Designing a nanobody against a clostridial single-stranded DNA-binding protein

The target is single-stranded DNA-binding protein from Clostridia: MLNKSILMGRLTADAETKTFDEKKRVSKFTLAVDRDYIDKEGNRDTDFIQIVAWNLPEKFIAKYLKKGELVAAEGRLQTRKYEKEEIHYVTELYADSVHPTNFKKNE

The starting nanobody, our first reference, is numbered sequentially along its chain: QVQLQESGGGLVQAGGSLRLSCAASGQILNIDIMGWFRQAPGKEREFVALIILAIDKAYYADSVQGRFTISRDNAETTVYLQMNSLKPEDTAVYYCAADTLEELPSEDEIDYWGQGTQVTVSS

The predicted pose of the binder on its target:
């Protein structure tokens, strides 16, 4: 069935990465996505979306997946359960791609 | 706690096939990935294959791509490694692995390991 999400936001912290071999790794990070409106008090609410991205290049992670960086992510939403005293549900974006919005010069 | 039980290892001729199984028990709800690593005598343990349980996505080491297939039984938390076109260099102890991916430390330590099952490929 159709399941596609595209969003843009800022990393709330540096991405955390676990490596299984030179080409296989997983990175997890949260994007802060501001809502489109400002309420009567002048506040803008933010959605915090958890992102899971497999096999991003190490140089890309080091360059673009730092706290405060603005990126776009696209992929599928997936729910999973975990148990910590009781059953919890979490929804994560499993990214097919992650795009920087501010390309950095070669370093 | 999660416990992993491997089975299916053995002796096979080059070009042959084996199917490994790994059954997980305990607090299996929290497992995000399951997979296989192997260690030949005198060598470091190396990645073979993994499967992301939530999306049934599999990844393979280059050395086994196209010859090995990881799969799972949805009714039980059991993963399989179908090993085809086996070569003498595939000889190793094969370890089942499981990880919750809740902590992504700099050490890249796997949360749970099985006891290992020997695969020997004779020429």
């Amino acid at each position: 069935m159709l399941n596609k999400s595209i969003l843009m936001g800022r990393l709330t912290a540096d991405a955390e990465t676990k490596t299984f071999d030179e080409k296989k790794r997983v990175s997890k990070f949260t994007l802060a996505v501001d809502r489109d409106y400002i309420d009567k008090e002048g506040n803008r609410d933010t959605d915090f979306i958890q992102i899971v991205a497999w096999n991003l290049p190490e140089k890309f992670i080091a360059k673009y997946l730092k706290k405060g960086e603005l990126v776009a992510a696209e992929g599928r939403l997936q729910t999973r359960k975990y148990e910590k005293e009781e059953i919890h549900y979490v929804t994560e974006l499993y990214a097919d791609s992650v795009h920087p919005t501010n390309f950095k010069k070669n370093e | 706690q999660v416990q992993l039980q491997e089975s299916g290892g053995g002796l096979v001729q080059a070009g042959g096939s084996l199917r490994l199984s790994c059954a997980a028990s305990g607090q299996i709800l929290n497992i995000d990935i399951m997979g296989w690593f192997r260690q030949a005598p005198g060598k470091e343990r190396e990645f073979v294959a993994l499967i992301i349980l939530a999306i049934d996505k599999a990844y393979y080491a280059d050395s086994v791509q196209g010859r090995f297939t990881i799969s799972r039984d949805n009714a039980e938390t059991t993963v399989y490694l179908q090993m085809n076109s086996l070569k003498p260099e595939d000889t190793a102890v094969y370890y089942c692995a499981a990880d919750t991916l809740e902590e992504l430390p700099s050490e890249d330590e796997i949360d749970y390991w099985g006891q290992g099952t020997q695969v020997t490929v004779s020429s």

All structures and binding outcomes here are computed predictions, not measurements.

The nanobody's Leu29, in CDR1, rests against the target's Lys81, Tyr82, Glu83 and Ile87. Its Asp108, in CDR3, lies against Lys18 and Thr19 and hydrogen-bonds to the Thr19 backbone. How would Leu29Asp with Asp108Ile change the interaction? It would weaken it greatly, the prediction says, and no reliable pose emerges. Putting a charge in a greasy contact and removing a hydrogen-bonding side chain could each be responsible.

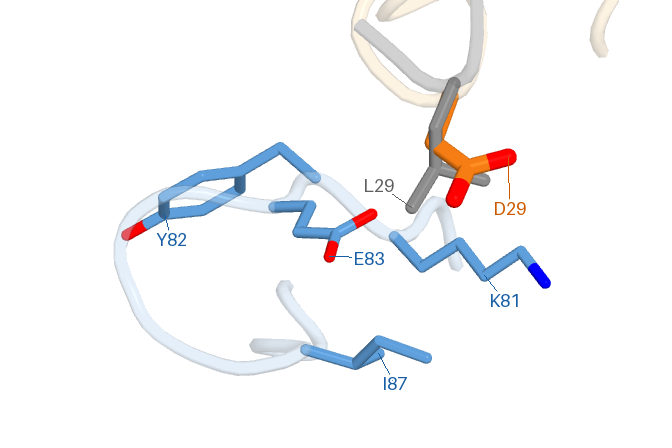
Leu29Asp near target Lys81, Tyr82, Glu83 and Ile87, with the old side chain gray, the new one orange and target residues blue. Here and below, any dashes link polar atoms that lie close in one sampled model; a bond that most other predictions lack is treated as absent in the text.

The same Leu29 has a counterpart in CDR2, Leu50, which touches the target's Phe20 and Trp54. Does Leu29Trp with Leu50Tyr leave binding intact? No, predicted binding is badly impaired, and the complex cannot be placed with confidence. Either ring may be too bulky for a space that suits leucine.

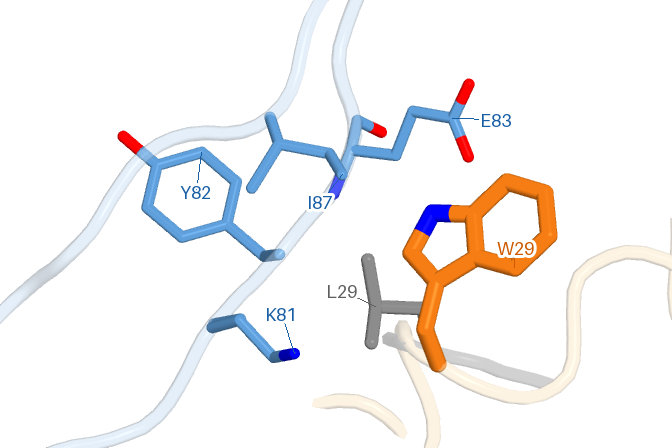
Leu29Trp laid onto the reference pose, beside target Lys81, Tyr82, Glu83 and Ile87.

In CDR3, Leu101 sits against the target's Val26 and Lys28, and its backbone hydrogen-bonds to Lys28. Does Leu101Arg compromise binding relative to the reference? Yes, severely, by prediction. The arginine finds a salt bridge to the target's Glu92 and hydrogen bonds to Tyr94 and Arg80, but its positive charge lies close to Lys28 and Arg80. The nanobody's Leu104 also loses its hold on Glu16, Lys18 and Lys28. Repulsion and a displaced loop probably outweigh the new bonds.

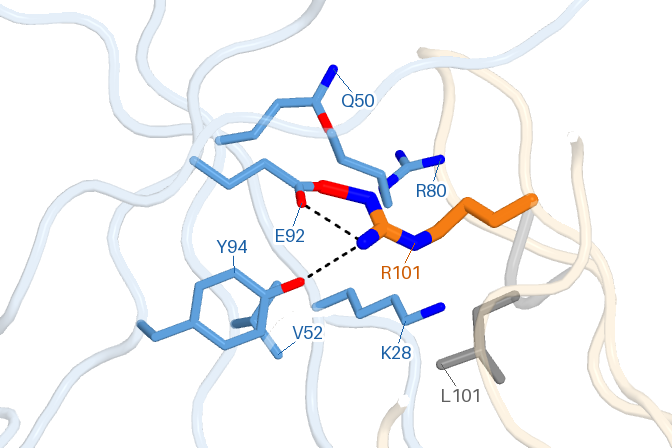
Leu101Arg, with the old nanobody laid onto the new pose, among target Lys28, Arg80, Glu92 and Tyr94.

The nanobody's Ala54 grazes the target's Gln78 and Tyr94, while Asp99 forms a salt bridge with Lys18 and Glu109 binds that lysine through its backbone. Do Ala54Ile, Asp99Tyr and Glu109Trp together cost us anything? Yes, much of the predicted binding is lost, with no trustworthy pose. Trading two acids for large rings near Lys18 may crowd the site, though no mutation is tested separately.

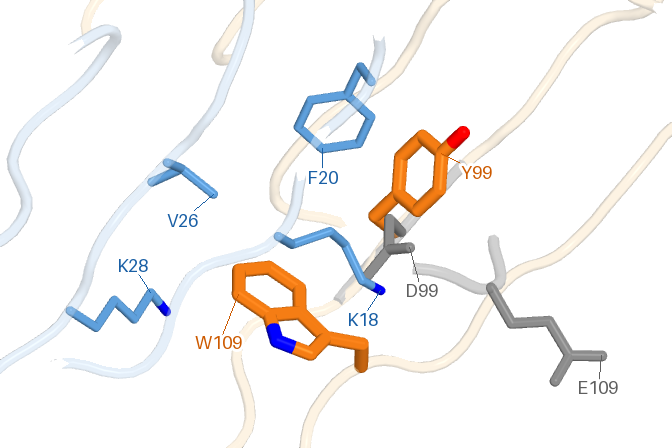
Asp99Tyr and Glu109Trp laid onto the reference pose, near target Lys18, Phe20, Val26 and Lys28.

Return to the nanobody's Leu101, on the target's Val26 and Lys28, and add Glu103, which only brushes Lys18. How would Leu101Pro with Glu103Gln change the interaction? It is predicted to weaken it sharply, leaving the pose uncertain. Proline restricts the backbone and has no amide hydrogen to donate, so it may distort CDR3. The lost charge could also contribute.

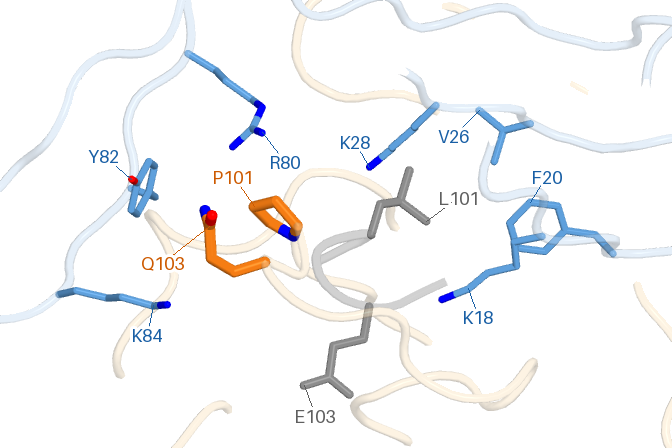
Leu101Pro and Glu103Gln near target Lys18, Val26, Lys28 and Arg80.

In CDR2, Ile52 touches the target's Trp54, and Tyr59 touches both Lys24 and Trp54. Asp108 holds the target's Thr19 backbone. Do Ile52Leu, Tyr59Gln and Asp108Thr leave binding intact? No, the modelled interaction is far poorer. Leu52 shifts to the target's Tyr94, and Gln59 hydrogen-bonds to Lys24 and Asn55 while still touching Trp54. Thr108 makes no lasting contact, and Leu101 loses its bond to Lys28. The new polar contacts apparently cannot repay these losses.

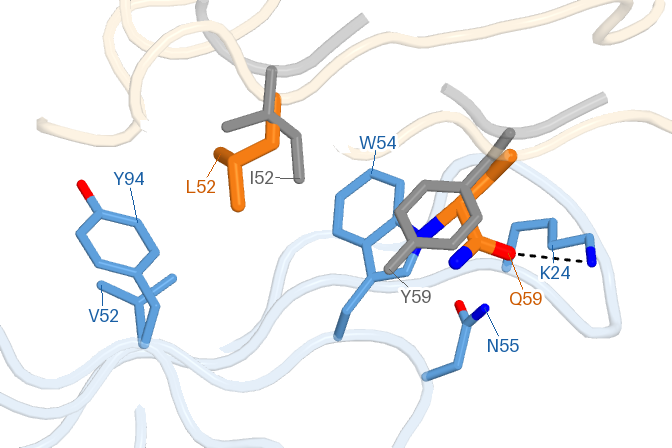
Tyr59Gln and Ile52Leu near target Lys24, Trp54, Asn55 and Tyr94.

Consider three conservative mutations: Ile33Val, Asp99Glu and Asp108Glu. The nanobody's Ile33 touches the target's Phe20 and Trp54, while the aspartates engage Lys18 and Thr19. Does this variant compromise binding? Yes, the predicted loss is large. Glu99 keeps the salt bridge and reaches Phe20, but Val33 retains only Trp54, and Glu108 loses steady contact. The nanobody's Asp32 also parts from Lys28. Preserving charge seems insufficient when side-chain lengths change.

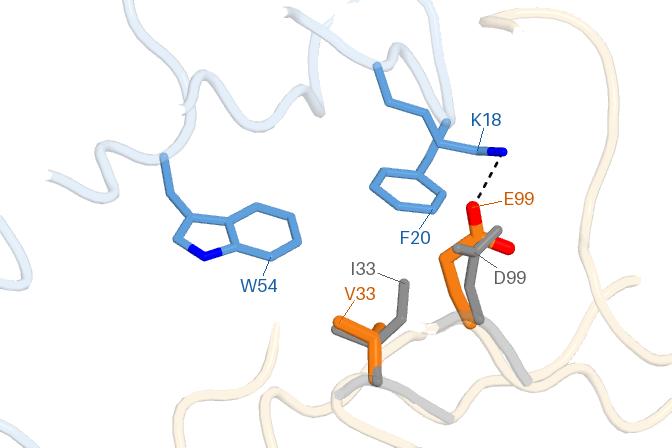
Asp99Glu and Ile33Val near target Lys18, Phe20 and Trp54.

Now take the nanobody's Asp99 alone, with its salt bridge to the target's Lys18. Does Asp99Asn cost us anything? Yes, predicted binding falls, though less steeply than in the preceding variants. Asn99 touches Phe20 and gives up the bridge. The nanobody's Glu102 gains bridges to Lys28 and Arg80, while CDR1 loses contacts with Tyr82 and Lys28. Perhaps the amide remains too polar to sit well against a ring, yet lacks a charge to compensate.

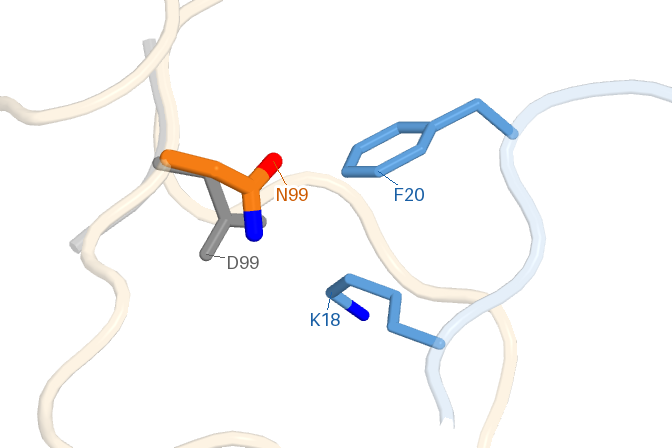
Asp99Asn beside target Lys18 and Phe20.

The nanobody's Asn30 touches the target's Tyr82 and hydrogen-bonds to the Glu83 backbone. Ile33 rests on Phe20 and Trp54, and Leu101 on Val26 and Lys28. How would Asn30His, Ile33Leu and Leu101Ile change the interaction? It would be far weaker, according to the prediction, which settles on no dependable pose. Leucine and isoleucine branch differently, so shape may matter, but the histidine could equally be at fault.

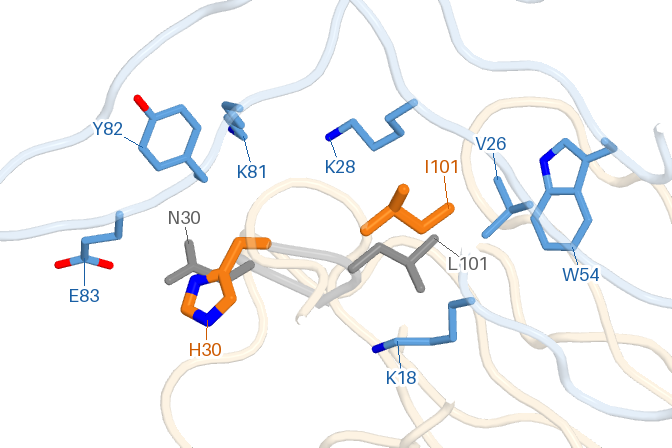
Leu101Ile and Asn30His near target Val26, Lys28, Tyr82 and Glu83.

Suppose the nanobody's Leu101, against the target's Val26 and Lys28, stays hydrophobic but grows. Does Leu101Phe leave binding intact? No, it heavily impairs predicted binding, and no convincing complex forms. Since this mutation stands alone, we can infer that greasiness is not enough here and that leucine's size and shape probably matter.

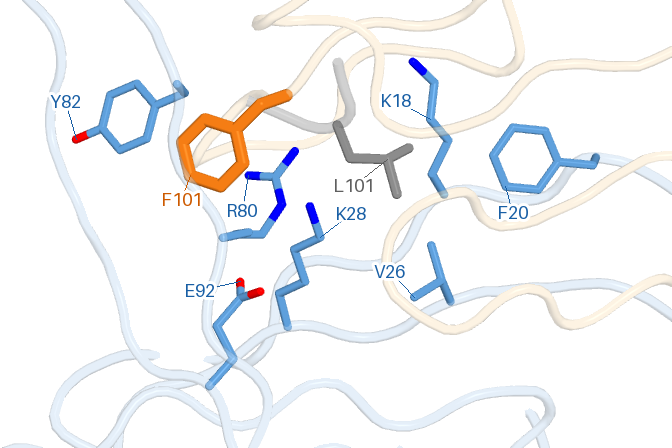
Leu101Phe among target Val26, Lys28, Arg80 and Glu92.

The nanobody's Ala54 is just within reach of the target's Gln78 and Tyr94, and its Leu104 lies across Glu16, Lys18 and Lys28. Does Ala54Val with Leu104Met compromise binding? No, it is a predicted improvement, and both mutations enter the new reference. Val54 settles against Gln78 and Arg80. Met104 keeps leucine's partners and adds Thr17 and Val26. A little more bulk at one site and a longer, flexible chain at the other probably fill spare room, though we cannot divide the credit.

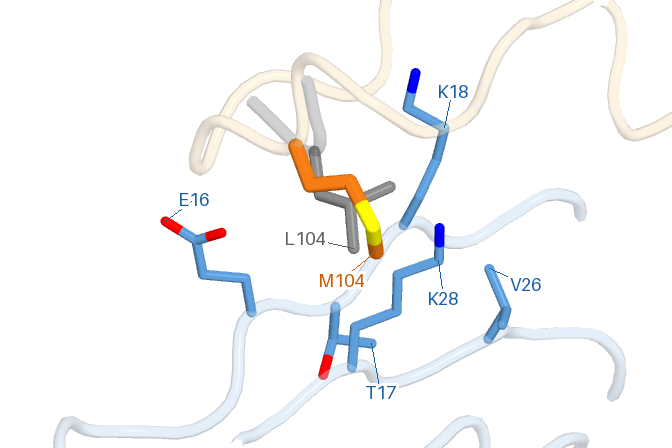
Leu104Met against target Glu16, Thr17, Lys18, Val26 and Lys28.

In this reference, the nanobody's Ile52 still touches the target's Trp54, and Tyr59 touches Lys24 and Trp54. Does Ile52Leu with Tyr59Arg cost us anything? Yes, predicted binding drops a long way. Leu52 adds Tyr94 and Arg59 keeps tyrosine's partners, so the local contacts explain little. Farther off, CDR1 loses Tyr82, and Asp32 trades the target's Lys28 for Arg80. A positive charge beside Lys24 may be unwelcome, but Ile52Leu also appeared in an earlier weakened variant.

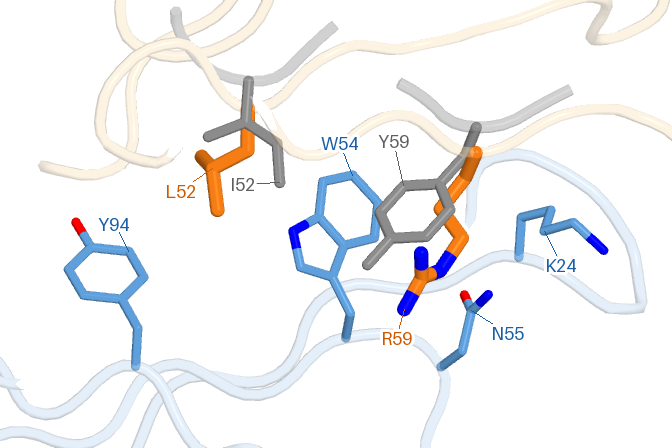
Tyr59Arg and Ile52Leu near target Lys24, Trp54, Asn55 and Tyr94.

The nanobody's Ile33 and Ile52 both touch the target's Trp54, and Ile33 also reaches Phe20. How would Ile33Val with Ile52Phe change the interaction? It would weaken it greatly in the prediction. Phe52 spreads over the target's Val26, Val52, Trp54 and Tyr94, but Val33 loses steady contact. The nanobody's Phe47 leaves Phe20, Tyr59 leaves Lys24, and Asp32 ends up near the like-charged Glu92. The ring may be gaining its contacts by pushing the rest of the interface out of register.

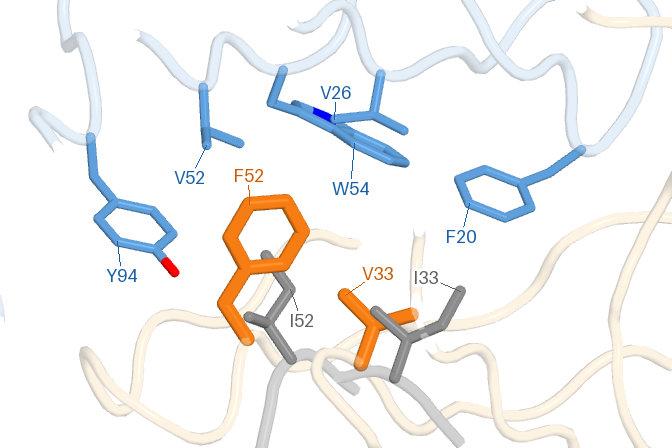
Ile52Phe and Ile33Val near target Phe20, Val26, Val52, Trp54 and Tyr94.

Take the nanobody's Ile52 again, on the target's Trp54, along with Thr100, which has no stable contact, and Glu103, whose backbone now hydrogen-bonds to Lys18. Do Ile52Asp, Thr100Ser and Glu103Ser leave binding intact? Yes, and they improve the prediction, so all three are carried forward. Asp52 lies against Trp54 and Tyr94 and hydrogen-bonds to both, while the serines only skim Lys18. The nanobody's Glu102 takes over the Lys28 salt bridge from Asp32, which pairs with Arg80. Tryptophan's ring NH and tyrosine's hydroxyl can both donate to a carboxylate, which plausibly explains the gain, although the serines may contribute.

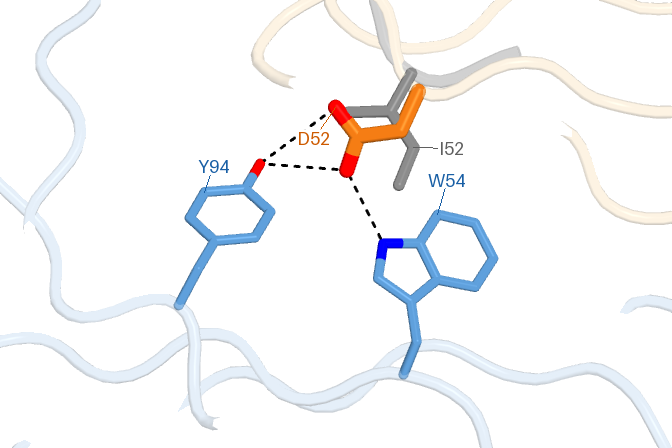
Ile52Asp beside target Trp54 and Tyr94.

The nanobody's Asp52 now hydrogen-bonds to the target's Trp54 and Tyr94. Does Asp52Asn compromise binding relative to this reference? Yes, the computed loss is large. Asn52 still touches Trp54, but both hydrogen bonds disappear. The side chains are nearly the same size, so this isolated mutation points to the carboxylate, a stronger acceptor than the amide, as the feature that matters.

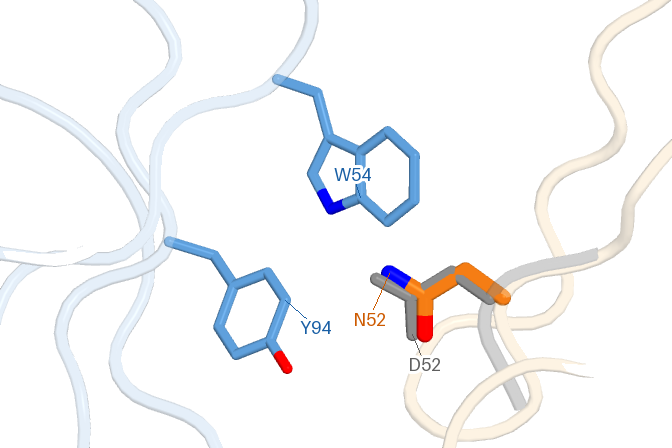
Asp52Asn beside target Trp54 and Tyr94.

In CDR3, Asp111 makes only glancing contact with the target's Lys18. Does Asp111Gln cost us anything? No, predicted binding holds about level, and the reference keeps its aspartate. Gln111 has no persistent partner, which suggests that this position contributes little in this setting.

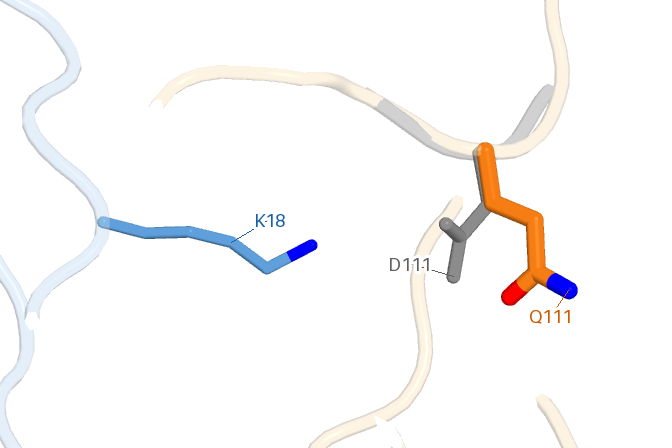
Asp111Gln near target Lys18.

The nanobody's Asp99 still lies against the target's Lys18 and forms a salt bridge with it. How would Asp99Val change the interaction? It would strengthen it, by prediction, and the variant becomes the reference. Val99 nestles against Lys18 and Phe20. The nanobody's Asp108 gains a backbone hydrogen bond to Lys18 and Glu109 gains one to the Thr19 backbone, while Leu29 lets go of Lys81. Asparagine and glutamate also reached Phe20, in weakened variants of the starting design, so contact alone is not the explanation. A compact nonpolar group probably suits the ring and lysine's hydrocarbon stem, leaving the charged tip to neighbouring acids.

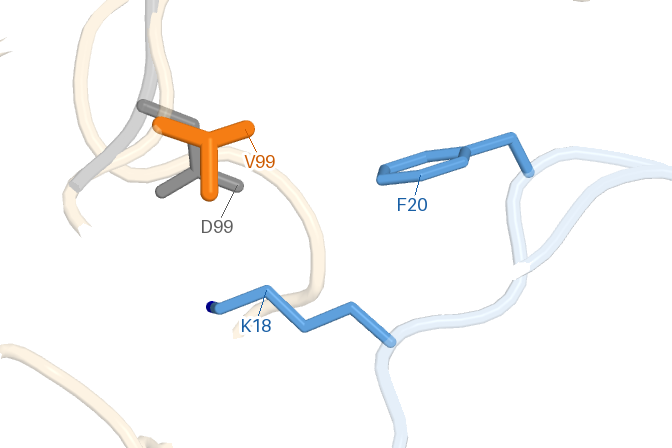
Asp99Val beside target Lys18 and Phe20.

The best design therefore carries Ile52Asp, Ala54Val, Asp99Val, Thr100Ser, Glu103Ser and Leu104Met. It is predicted to bind far better than the start, with a confidently modelled interface.

Its sequence is: QVQLQESGGGLVQAGGSLRLSCAASGQILNIDIMGWFRQAPGKEREFVALIDLVIDKAYYADSVQGRFTISRDNAETTVYLQMNSLKPEDTAVYYCAAVSLESMPSEDEIDYWGQGTQVTVSS

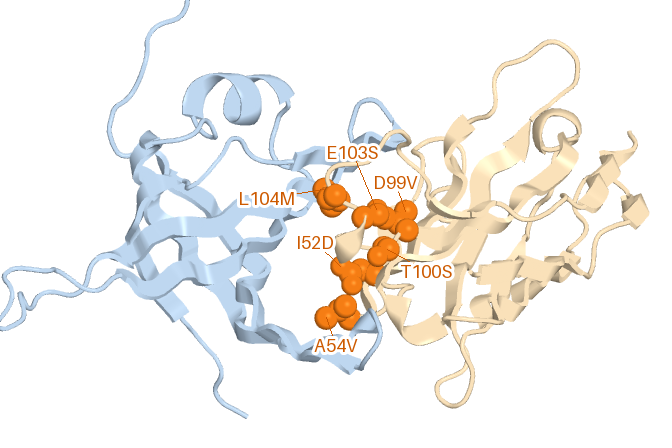
The whole final complex, with the target pale blue, the nanobody pale orange and the side chains that differ from the start as orange spheres.

What, then, does this target want from a binder? The predictions favor nonpolar and aromatic cover for its Phe20 and Trp54. The nanobody's Phe37, Phe47, Leu50, Val99 and Ile110 surround Phe20, while Ile33 and Tyr59 meet Trp54. They also favor aspartate at nanobody position 52, bonded to Trp54 and Tyr94, a small hydrophobic residue at 99, and leucine at 101. Valine at 54 and methionine at 104 are favored as a pair. Around these, the nanobody's acids meet the target's positive charges: Asp32 pairs with Arg80, Glu102 with Lys28 and Arg80, and Asp62 with Lys23. Asp111 pairs with Lys18 in the final model, though it tolerated glutamine earlier.

The predictions argue most clearly against arginine or phenylalanine at nanobody position 101 and asparagine at 52 or 99. Variants altering Leu29, Asn30, Ile33, Leu50, Tyr59, Asp108 or Glu109 also fare poorly, but always with other mutations present, so those warnings are less certain. Throughout, the predictions favor side chains that fit without dislodging their neighbours over those that simply touch more of the target.